The target was an Arm DNA-binding domain-containing protein from Pseudomonadota, of which the sequence used here may represent a single domain. Its site combined a helical face with a neighboring strand and a loop near the C terminus. The binder was a nanobody of 126 residues, numbered sequentially along the chain rather than by an antibody convention. All structures and binding effects were computational predictions, with no experimental measurements behind them.

Target sequence: MPLTNVEIKSAQPREKEYVMSDGAGLVVLIKPGGAKLWRYRYSMNGKKQKLSLGSYPEISLAQARVRAADARAKLAQGISPVRLS

Starting nanobody: QVQLVESGGGLVQAGDSLRLSCAASGRTSSLAIVAWFRQAPGKEREFVAAITLFLGTTYYADSVRGRFTISKDNAKNTVNLRMNSLKSEDTAIYYCAASTELPARLRFRESDFDYWGQGTQVTVSS

A model of the two together, with the target as the first chain:
């Protein structure tokens, strides 16, 4: 169920973009051009939201999990997990 | 691979304000959280405040909530602690600490932090 570094590294682009899930709202989006983008998916006020967490491999799986946990903790406080500059 | 340097400590009177800064250098991109701890004479090092580096989520010890404000400045790669309404019991050596992981259940124990500065003295006289 959780992703491994091998699975992410070996993931190949397809004609359409697709996601691979790590659980707890964290996914990696595989773009047709080969980019691998971390996203945190969550619901707030009854609406589905997503937060960009950076790009693989610059942001590792371990780092993406930390960023997702940061967002999850902020959401648990009732605050939108929006990145400030 | 991460160096932390505190600044801004000094001698002040009760009721005064003081601003501490923690400058981070080295491989800082892997850091998840920065915290301030303090150690008064004869006491164990205790948590003061923390800020997450991705989203800026803040946490405070009950003893400082409402008086202290932790913030980050991404342009300067610093984390600051503004301390208002200082009391004699705030007298301590203040340490900046950092970790590559968020502490379990967001309990901020000394052992959860891998990198430490050398500390800066804050003395609050009556």
């Amino acid at each position: 169920m959780p992703l491994t570094n091998v699975e992410i590294k070996s993931a190949q682009p397809r004609e359409k973009e697709y996601v691979m899930s790590d659980g707890a709202g964290l996914v990696v989006l595989i773009k047709p051009g080969g980019a691998k983008l971390w996203r945190y998916r969550y619901s707030m006020n009854g609406k589905k939201q997503k937060l960009s967490l950076g790009s693989y491999p610059e942001i590792s799986l371990a780092q993406a999990r930390v960023r997702a946990a940061d967002a999850r903790a902020k959401l648990a406080q009732g605050i939108s997990p929006v990145r400030l500059s | 691979q991460v160096q932390l340097v505190e600044s801004g400590g000094g001698l002040v009177q009760a009721g005064d304000s003081l601003r501490l800064s923690c400058a981070a250098s080295g491989r800082t991109s892997s850091l998840a959280i920065v915290a301030w701890f303090r150690q008064a004479p004869g006491k164990e090092r205790e948590f003061v405040a923390a800020i997450t580096l991705f989203l800026g989520t803040t946490y405070y010890a009950d003893s400082v909530r409402g008086r202290f404000t932790i913030s980050k400045d991404n342009a300067k790669n610093t984390v600051n602690l503004r301390m208002n309404s200082l009391k004699s019991e705030d007298t301590a050596i203040y340490y900046c600490a950092a970790s590559t992981e968020l502490p379990a259940r967001l309990r901020f124990r000394e052992s959860d932090f891998d990198y430490w500065g050398q500390g800066t003295q804050v003395t609050v006289s009556s």

In the starting model, the nanobody's CDR2 residues Thr52 and Thr57 hydrogen-bonded to the target's Asp70. Phe54 and Leu55 of the same loop lay across the surrounding surface, and Leu102 of CDR3 rested on the target's Ala69 and Asp70. Each mutant was built on the best design so far, called the reference, and compared with it.

Mutant A32G/L106W changed CDR1 Ala32, which grazed the target's Val66, and CDR3 Leu106, which grazed its Ala73. Predicted binding moved upward, and the mutant became the reference. Trp106 now packed on Ala73, and the binder's Leu102 gained contact with Val66, which Gly32 still only brushed. The broad indole plausibly covered the small alanine better than leucine had, although the glycine may also have helped the loops settle.

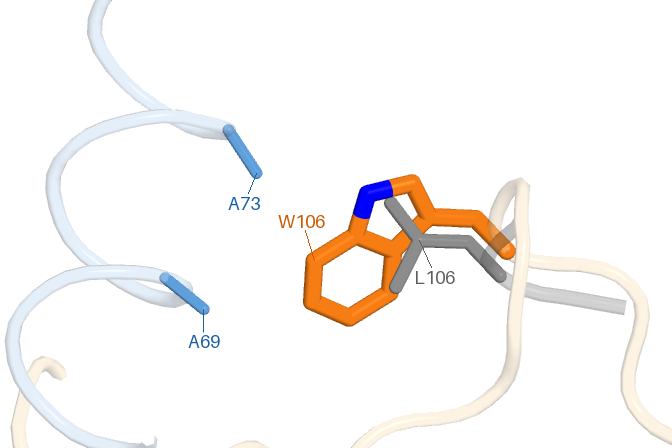
L106W beside the target's Ala69 and Ala73, with the old side chain in gray, the new one in orange and target residues in blue. Dashes in these pictures mark polar contacts in a single prediction; the text goes by what most predictions agree on, which may be fewer bonds.

Mutant F54W/E101W placed tryptophans at CDR2 Phe54, which packed against the target's Leu53, Arg67 and Arg83, and CDR3 Glu101, which skimmed its Val66. Our calculations indicated that the pair strongly disfavored complex formation, and it was dropped. No reliable pose emerged. An indole may have been too large for the space between the leucine and the arginines, but either swap could have been responsible.

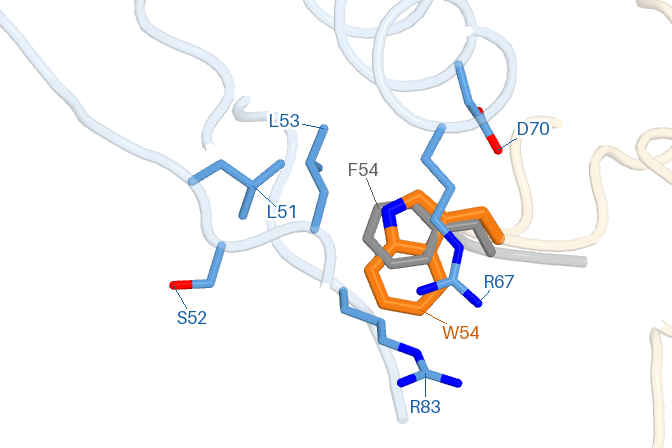
F54W among the target's Leu53, Arg67, Asp70 and Arg83.

In G32L/F54Y, leucine replaced the glycine near the target's Val66, and the same phenylalanine acquired a hydroxyl. The mutant was predicted to fall far short of the reference. Tyr54 kept the ring's contacts and hydrogen-bonded to the backbone of the target's Ser52, while Leu32 packed on Val66 and the binder's Tyr59 on the target's Gln77. However, the binder's Leu102 left Val66, and its Ser29 lost a backbone hydrogen bond to the target's Gln63. The new contacts may have come at the cost of a shifted fit.

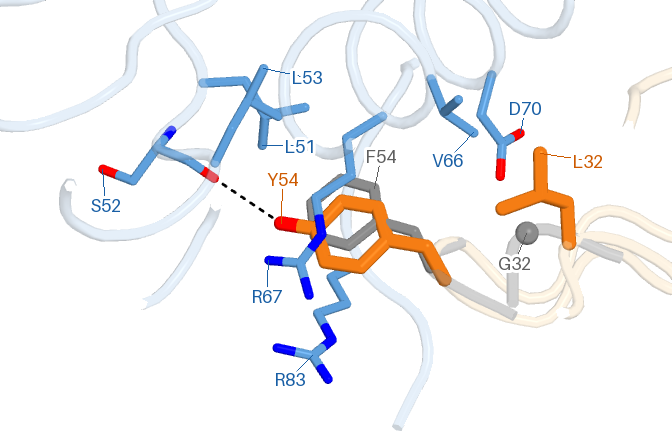
F54Y and G32L with the target's Ser52, Leu53, Val66, Arg67 and Arg83.

Mutant L55Y/Y59R altered CDR2. Leu55 had made a backbone hydrogen bond to the target's Asp70 and packed on Asp70, Ala71, Lys74, Pro81 and Arg83, whereas Tyr59 lay only lightly against Ala73 and Gln77. Predicted binding turned sharply downward. Tyr55 reached the target's Leu53 and Val82, and the binder's Phe54 gained backbone hydrogen bonds to Asp70 and Leu84, but Arg59 found no lasting partner. The binder's Thr57 came to rest on Ala73 and lost its hydrogen bond to Asp70, suggesting that the larger ring had displaced the loop.

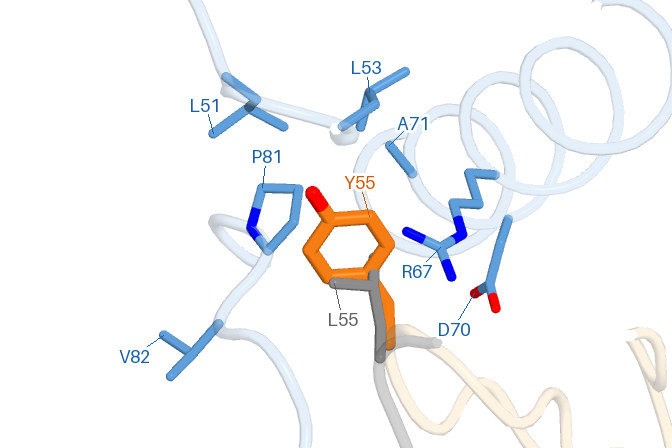
L55Y among the target's Leu53, Asp70, Ala71, Pro81 and Val82.

Mutant L53I/D112A changed the binder's own Leu53, in CDR2, and Asp112, in CDR3, neither of which touched the target consistently. The calculations indicated that the pair favored complex formation, and both swaps were carried forward. Neither new residue made a steady contact, so the interface did not explain the gain. An effect on loop shape or overall charge was possible.

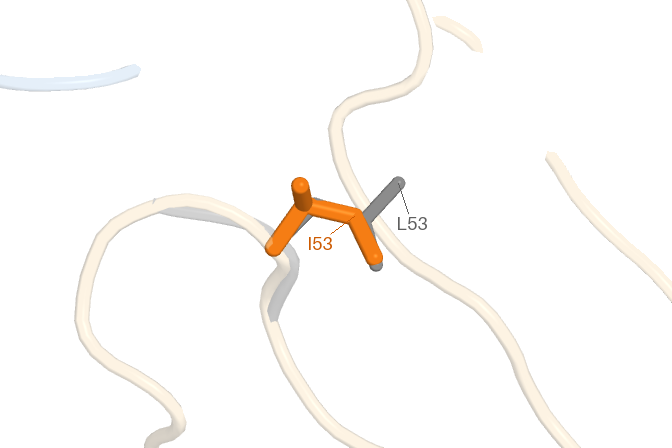
L53I in the binder, with no target residue near enough to be drawn.

Mutant T52I/F54D/T100M replaced the threonine that bonded to and packed on the target's Asp70, the phenylalanine against its Leu53 and arginines, and a CDR3 threonine grazing its Val66. It was predicted to underperform the reference by a wide margin, and could not be placed with confidence. Isoleucine lacks a hydroxyl to offer Asp70. Aspartate might seem suited to the arginines, but it surrendered the ring's packing and probably brought a like charge near Asp70.

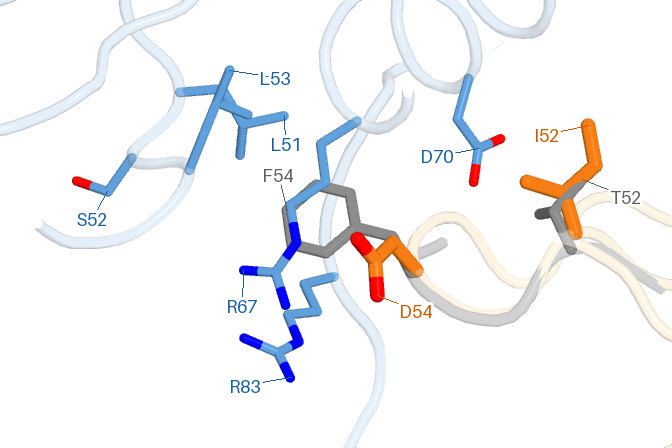
F54D and T52I, laid onto the reference pose, with the target's Leu53, Arg67, Asp70 and Arg83.

Mutant F54Q/T57Y exchanged that phenylalanine for a neutral polar residue and put a ring in place of Thr57, another hydrogen-bond partner of the target's Asp70. Predicted binding dropped steeply, and no dependable complex was obtained. Glutamine offers little flat, nonpolar surface, and tyrosine holds its hydroxyl much farther from the backbone than threonine does, so both swaps may have contributed.

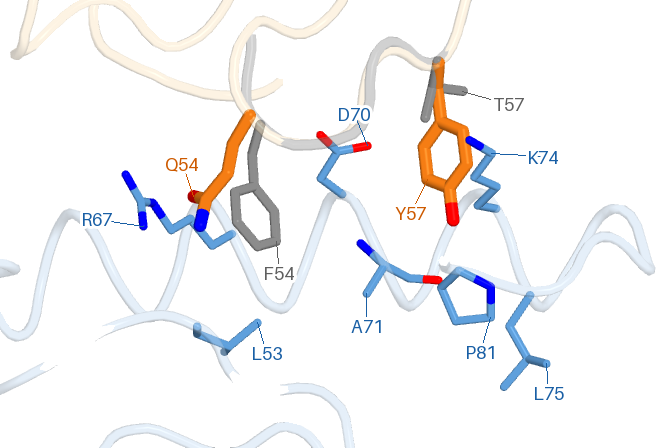
F54Q and T57Y, laid onto the reference pose, with the target's Leu53, Arg67, Asp70 and Lys74.

Mutant S30R/T58L/Y59H involved CDR1 Ser30, which brushed the target's Gln63, CDR2 Thr58, which had no steady contact, and Tyr59, at the margin of Ala73 and Gln77. Our calculations indicated that it favored complex formation, and it became the reference. Leu58 made a backbone hydrogen bond to Gln77, and the binder's Thr57 now packed on the target's Lys74, while Arg30 and His59 remained peripheral. Because the new bond used the backbone, a closer seating of this stretch of CDR2 seemed likelier than a specific need for leucine.

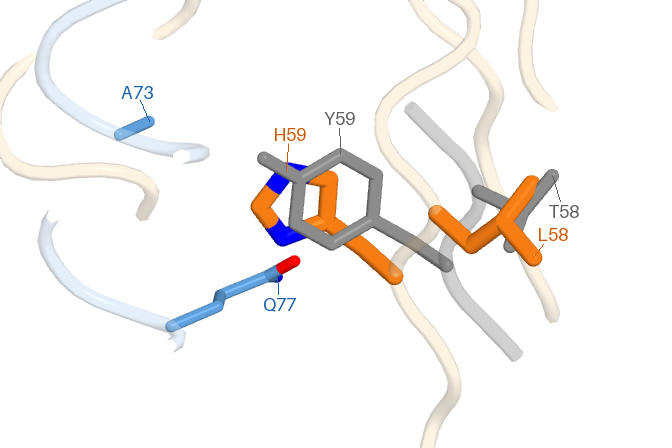
Y59H and T58L near the target's Ala73 and Gln77.

Mutant G32Y/F54A/T57Y enlarged the glycine by the target's Val66, removed the ring from between its Leu53 and arginines, and replaced the threonine touching Asp70 and Lys74. The model put it far behind the reference and gave no trustworthy pose. Alanine probably left a gap, while either tyrosine could have crowded the target helix.

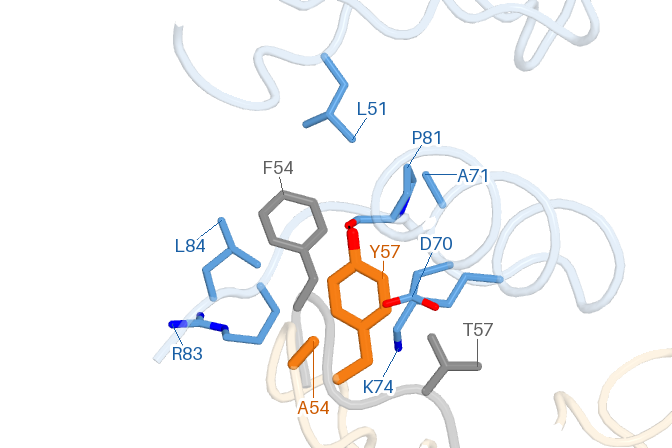
T57Y and F54A with the target's Leu51, Asp70, Lys74 and Arg83.

Mutant G32D/L55A put a charge at the same glycine and shortened Leu55. That leucine by now packed on the target's Leu51 as well as its earlier partners, with backbone hydrogen bonds to both Asp70 and Lys74. The predicted direction was strongly downward, and the pose became uncertain. Alanine could in principle keep the backbone bonds, but could hardly fill the same space. Aspartate beside the nonpolar Val66 may have added a penalty.

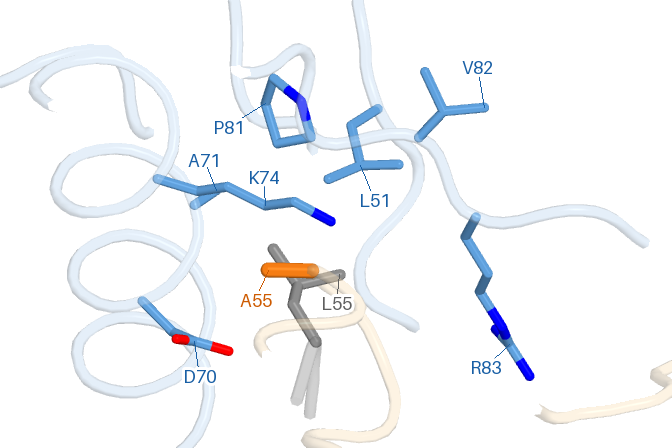
L55A among the target's Leu51, Asp70, Ala71, Lys74, Pro81 and Arg83.

Mutant T52I/F54Y removed the hydroxyl that bonded to the target's Asp70 and added one to the ring lying on its Leu53, Arg67 and Arg83. By calculation, complex formation was heavily disfavored, with no convincing pose. Tyr54 had still allowed a defined complex in G32L/F54Y, which cast some suspicion on the loss of Thr52, although the backgrounds differed.

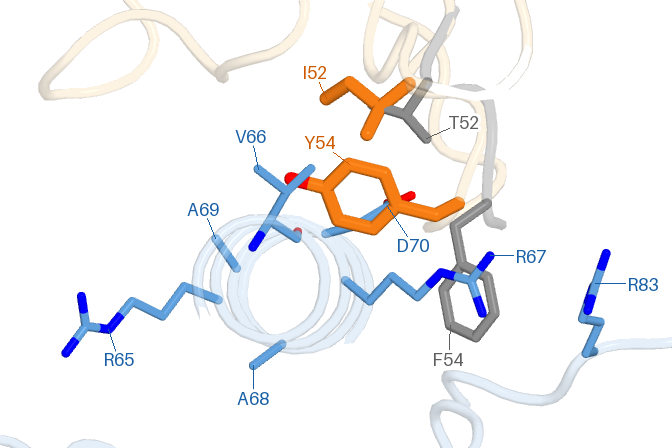
F54Y and T52I, laid onto the reference pose, with the target's Val66, Arg67, Asp70 and Arg83.

Mutant T57N/W106M changed the threonine that engaged the target's Asp70 and Lys74 and the tryptophan covering its Ala73. It was expected to bind much less well than the reference. Asn57 still packed on Lys74 but did not bond to Asp70, Met106 made no steady contact, and the binder's Leu58 lost its bond to Gln77. Polarity alone apparently did not reproduce the geometry of threonine, nor a flexible chain the coverage of an indole.

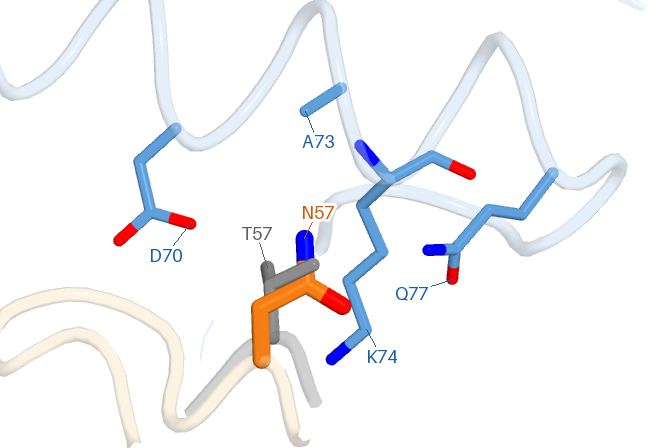
T57N with the target's Asp70, Ala73, Lys74 and Gln77.

Mutant T52N/L102Y replaced Thr52, on the target's Asp70, and Leu102, which spanned its Val66, Ala69 and Asp70. Predicted binding fell a long way, and no binding mode could be trusted. Asparagine can donate a hydrogen bond but has a different reach from threonine, and tyrosine may have been too long to lie against the helix.

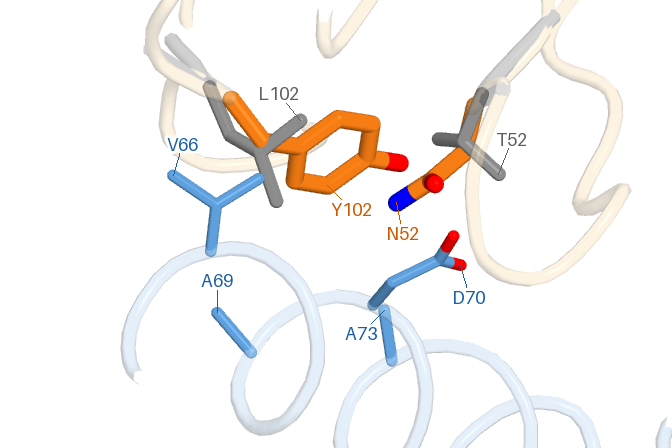
L102Y and T52N, laid onto the reference pose, with the target's Val66, Ala69, Asp70 and Ala73.

Mutant T52K/L55R introduced positive charges at two CDR2 residues that both packed on and hydrogen-bonded to the target's Asp70. The calculations weighed heavily against this complex and left its pose unresolved. Salt bridges might have been anticipated, but the target's Arg67, Lys74 and Arg83 flank the aspartate. Long cationic side chains probably met both crowding and repulsion there.

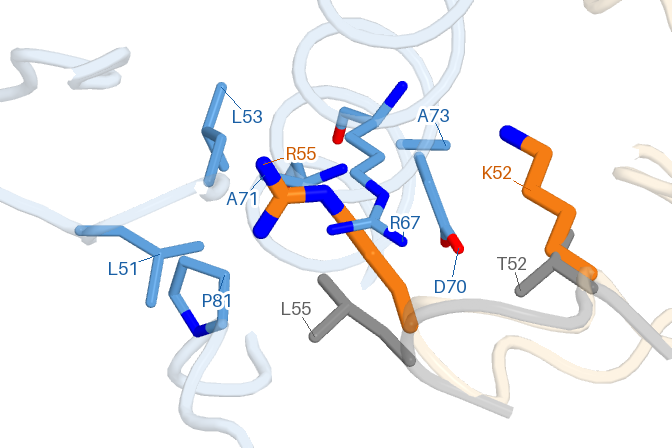
L55R and T52K, laid onto the reference pose, with the target's Leu51, Arg67, Asp70, Ala71 and Pro81.

Mutant G56R/E101N changed a CDR2 glycine that skirted the target's Asp70 and Lys74 and the glutamate that skimmed its Val66. It roughly matched the reference in prediction and was not adopted. Arg56 additionally brushed the target's Leu84, while Asn101 stayed marginal. Both side chains probably remained largely in solvent, with little to gain or lose.

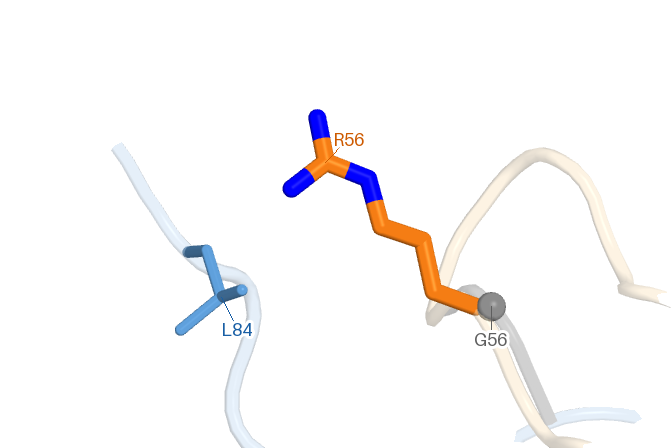
G56R near the target's Leu84.

Mutant T52D/G56A added a methyl group to that glycine and made an acid of the threonine bonded to the target's Asp70. Predicted binding moved far downward, without a credible pose. Since position 56 had accommodated arginine, the likelier cause was Asp52, which would set one carboxylate against another in place of a hydrogen bond.

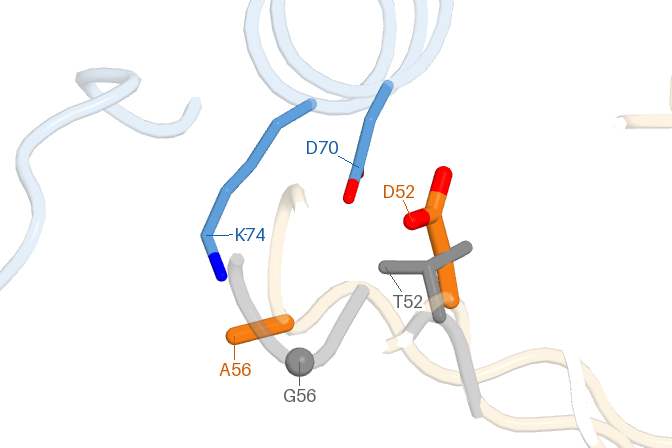
T52D and G56A, laid onto the reference pose, with the target's Asp70 and Lys74.

Mutant I53D/L102M/W106P changed the binder's Ile53, by now just touching the target's Asp70, together with Leu102 on Val66, Ala69 and Asp70, and Trp106 on Ala73. Our calculations indicated that it greatly disfavored complex formation. Met102 kept Ala69 and Asp70 but lost Val66, Pro106 had no regular contact, and Asp53 stayed at the edge of Asp70. Thinner nonpolar coverage of the helix was a likely cause, perhaps compounded by charge repulsion.

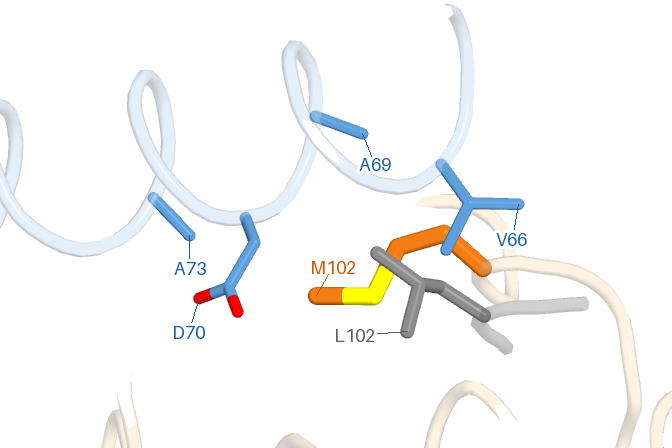
L102M with the target's Val66, Ala69, Asp70 and Ala73.

Mutant T57K/L102V put lysine at the threonine between the target's Asp70 and Lys74 and shortened the leucine lying across its Val66 and Ala69. Its predicted standing was far below the reference, and its placement was unreliable. Lys57 would have faced a like charge in Lys74, and valine may have been too short to span the helical patch.

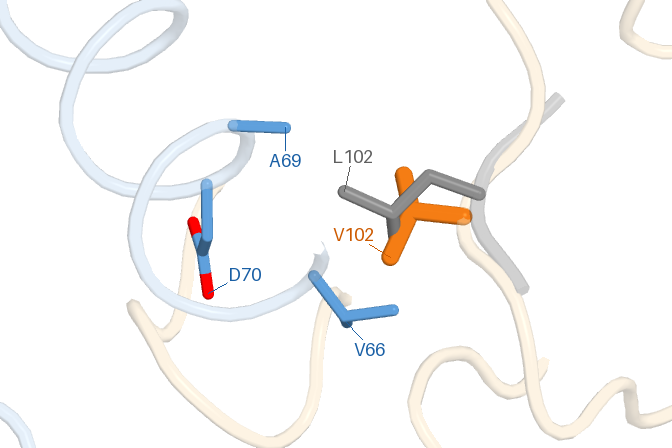
L102V, laid onto the reference pose, with the target's Val66, Ala69 and Asp70.

The best design overall was therefore the reference established by S30R/T58L/Y59H, carrying S30R/A32G/L53I/T58L/Y59H/L106W/D112A in all. It was predicted to bind far better than the starting nanobody, with a confidently modelled interface.

Final nanobody: QVQLVESGGGLVQAGDSLRLSCAASGRTSRLGIVAWFRQAPGKEREFVAAITIFLGTLHYADSVRGRFTISKDNAKNTVNLRMNSLKSEDTAIYYCAASTELPARWRFRESAFDYWGQGTQVTVSS

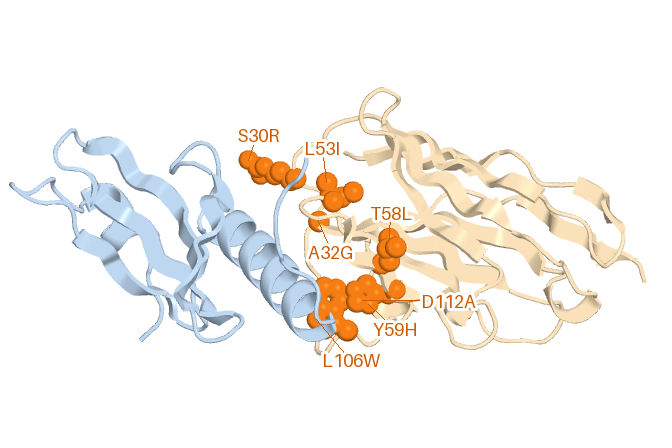
The final complex, with the target in pale blue, the binder in pale orange and side chains that differ from the start as orange spheres.

The predictions favored a binder organized around the target's Asp70, with short hydroxyl-bearing threonines at binder positions 52 and 57 to hydrogen-bond to it. Beside them, they favored phenylalanine at 54 against the target's Leu53, Arg67 and Arg83, and leucine at 55 among its Leu51, Ala71, Lys74 and Pro81. The binder's backbone supplied further bonds, from position 55 to Asp70 and Lys74 and from 58 to Gln77. In CDR3, the preferred residues were a leucine at 102 spanning Val66 and Ala69 and a broad tryptophan at 106 over Ala73.

The predictions argued against charged residues at 52, 54, 55 or 57, against enlarging or shrinking the nonpolar side chains at 54, 55 and 102, and against giving up the ring at 106. Glycine at 32 also fared better than the bulky or acidic alternatives. Every mutant combined swaps, so these preferences remained inferences, but all the predicted gains came from leaving the central contacts intact and changing residues at or beyond the rim.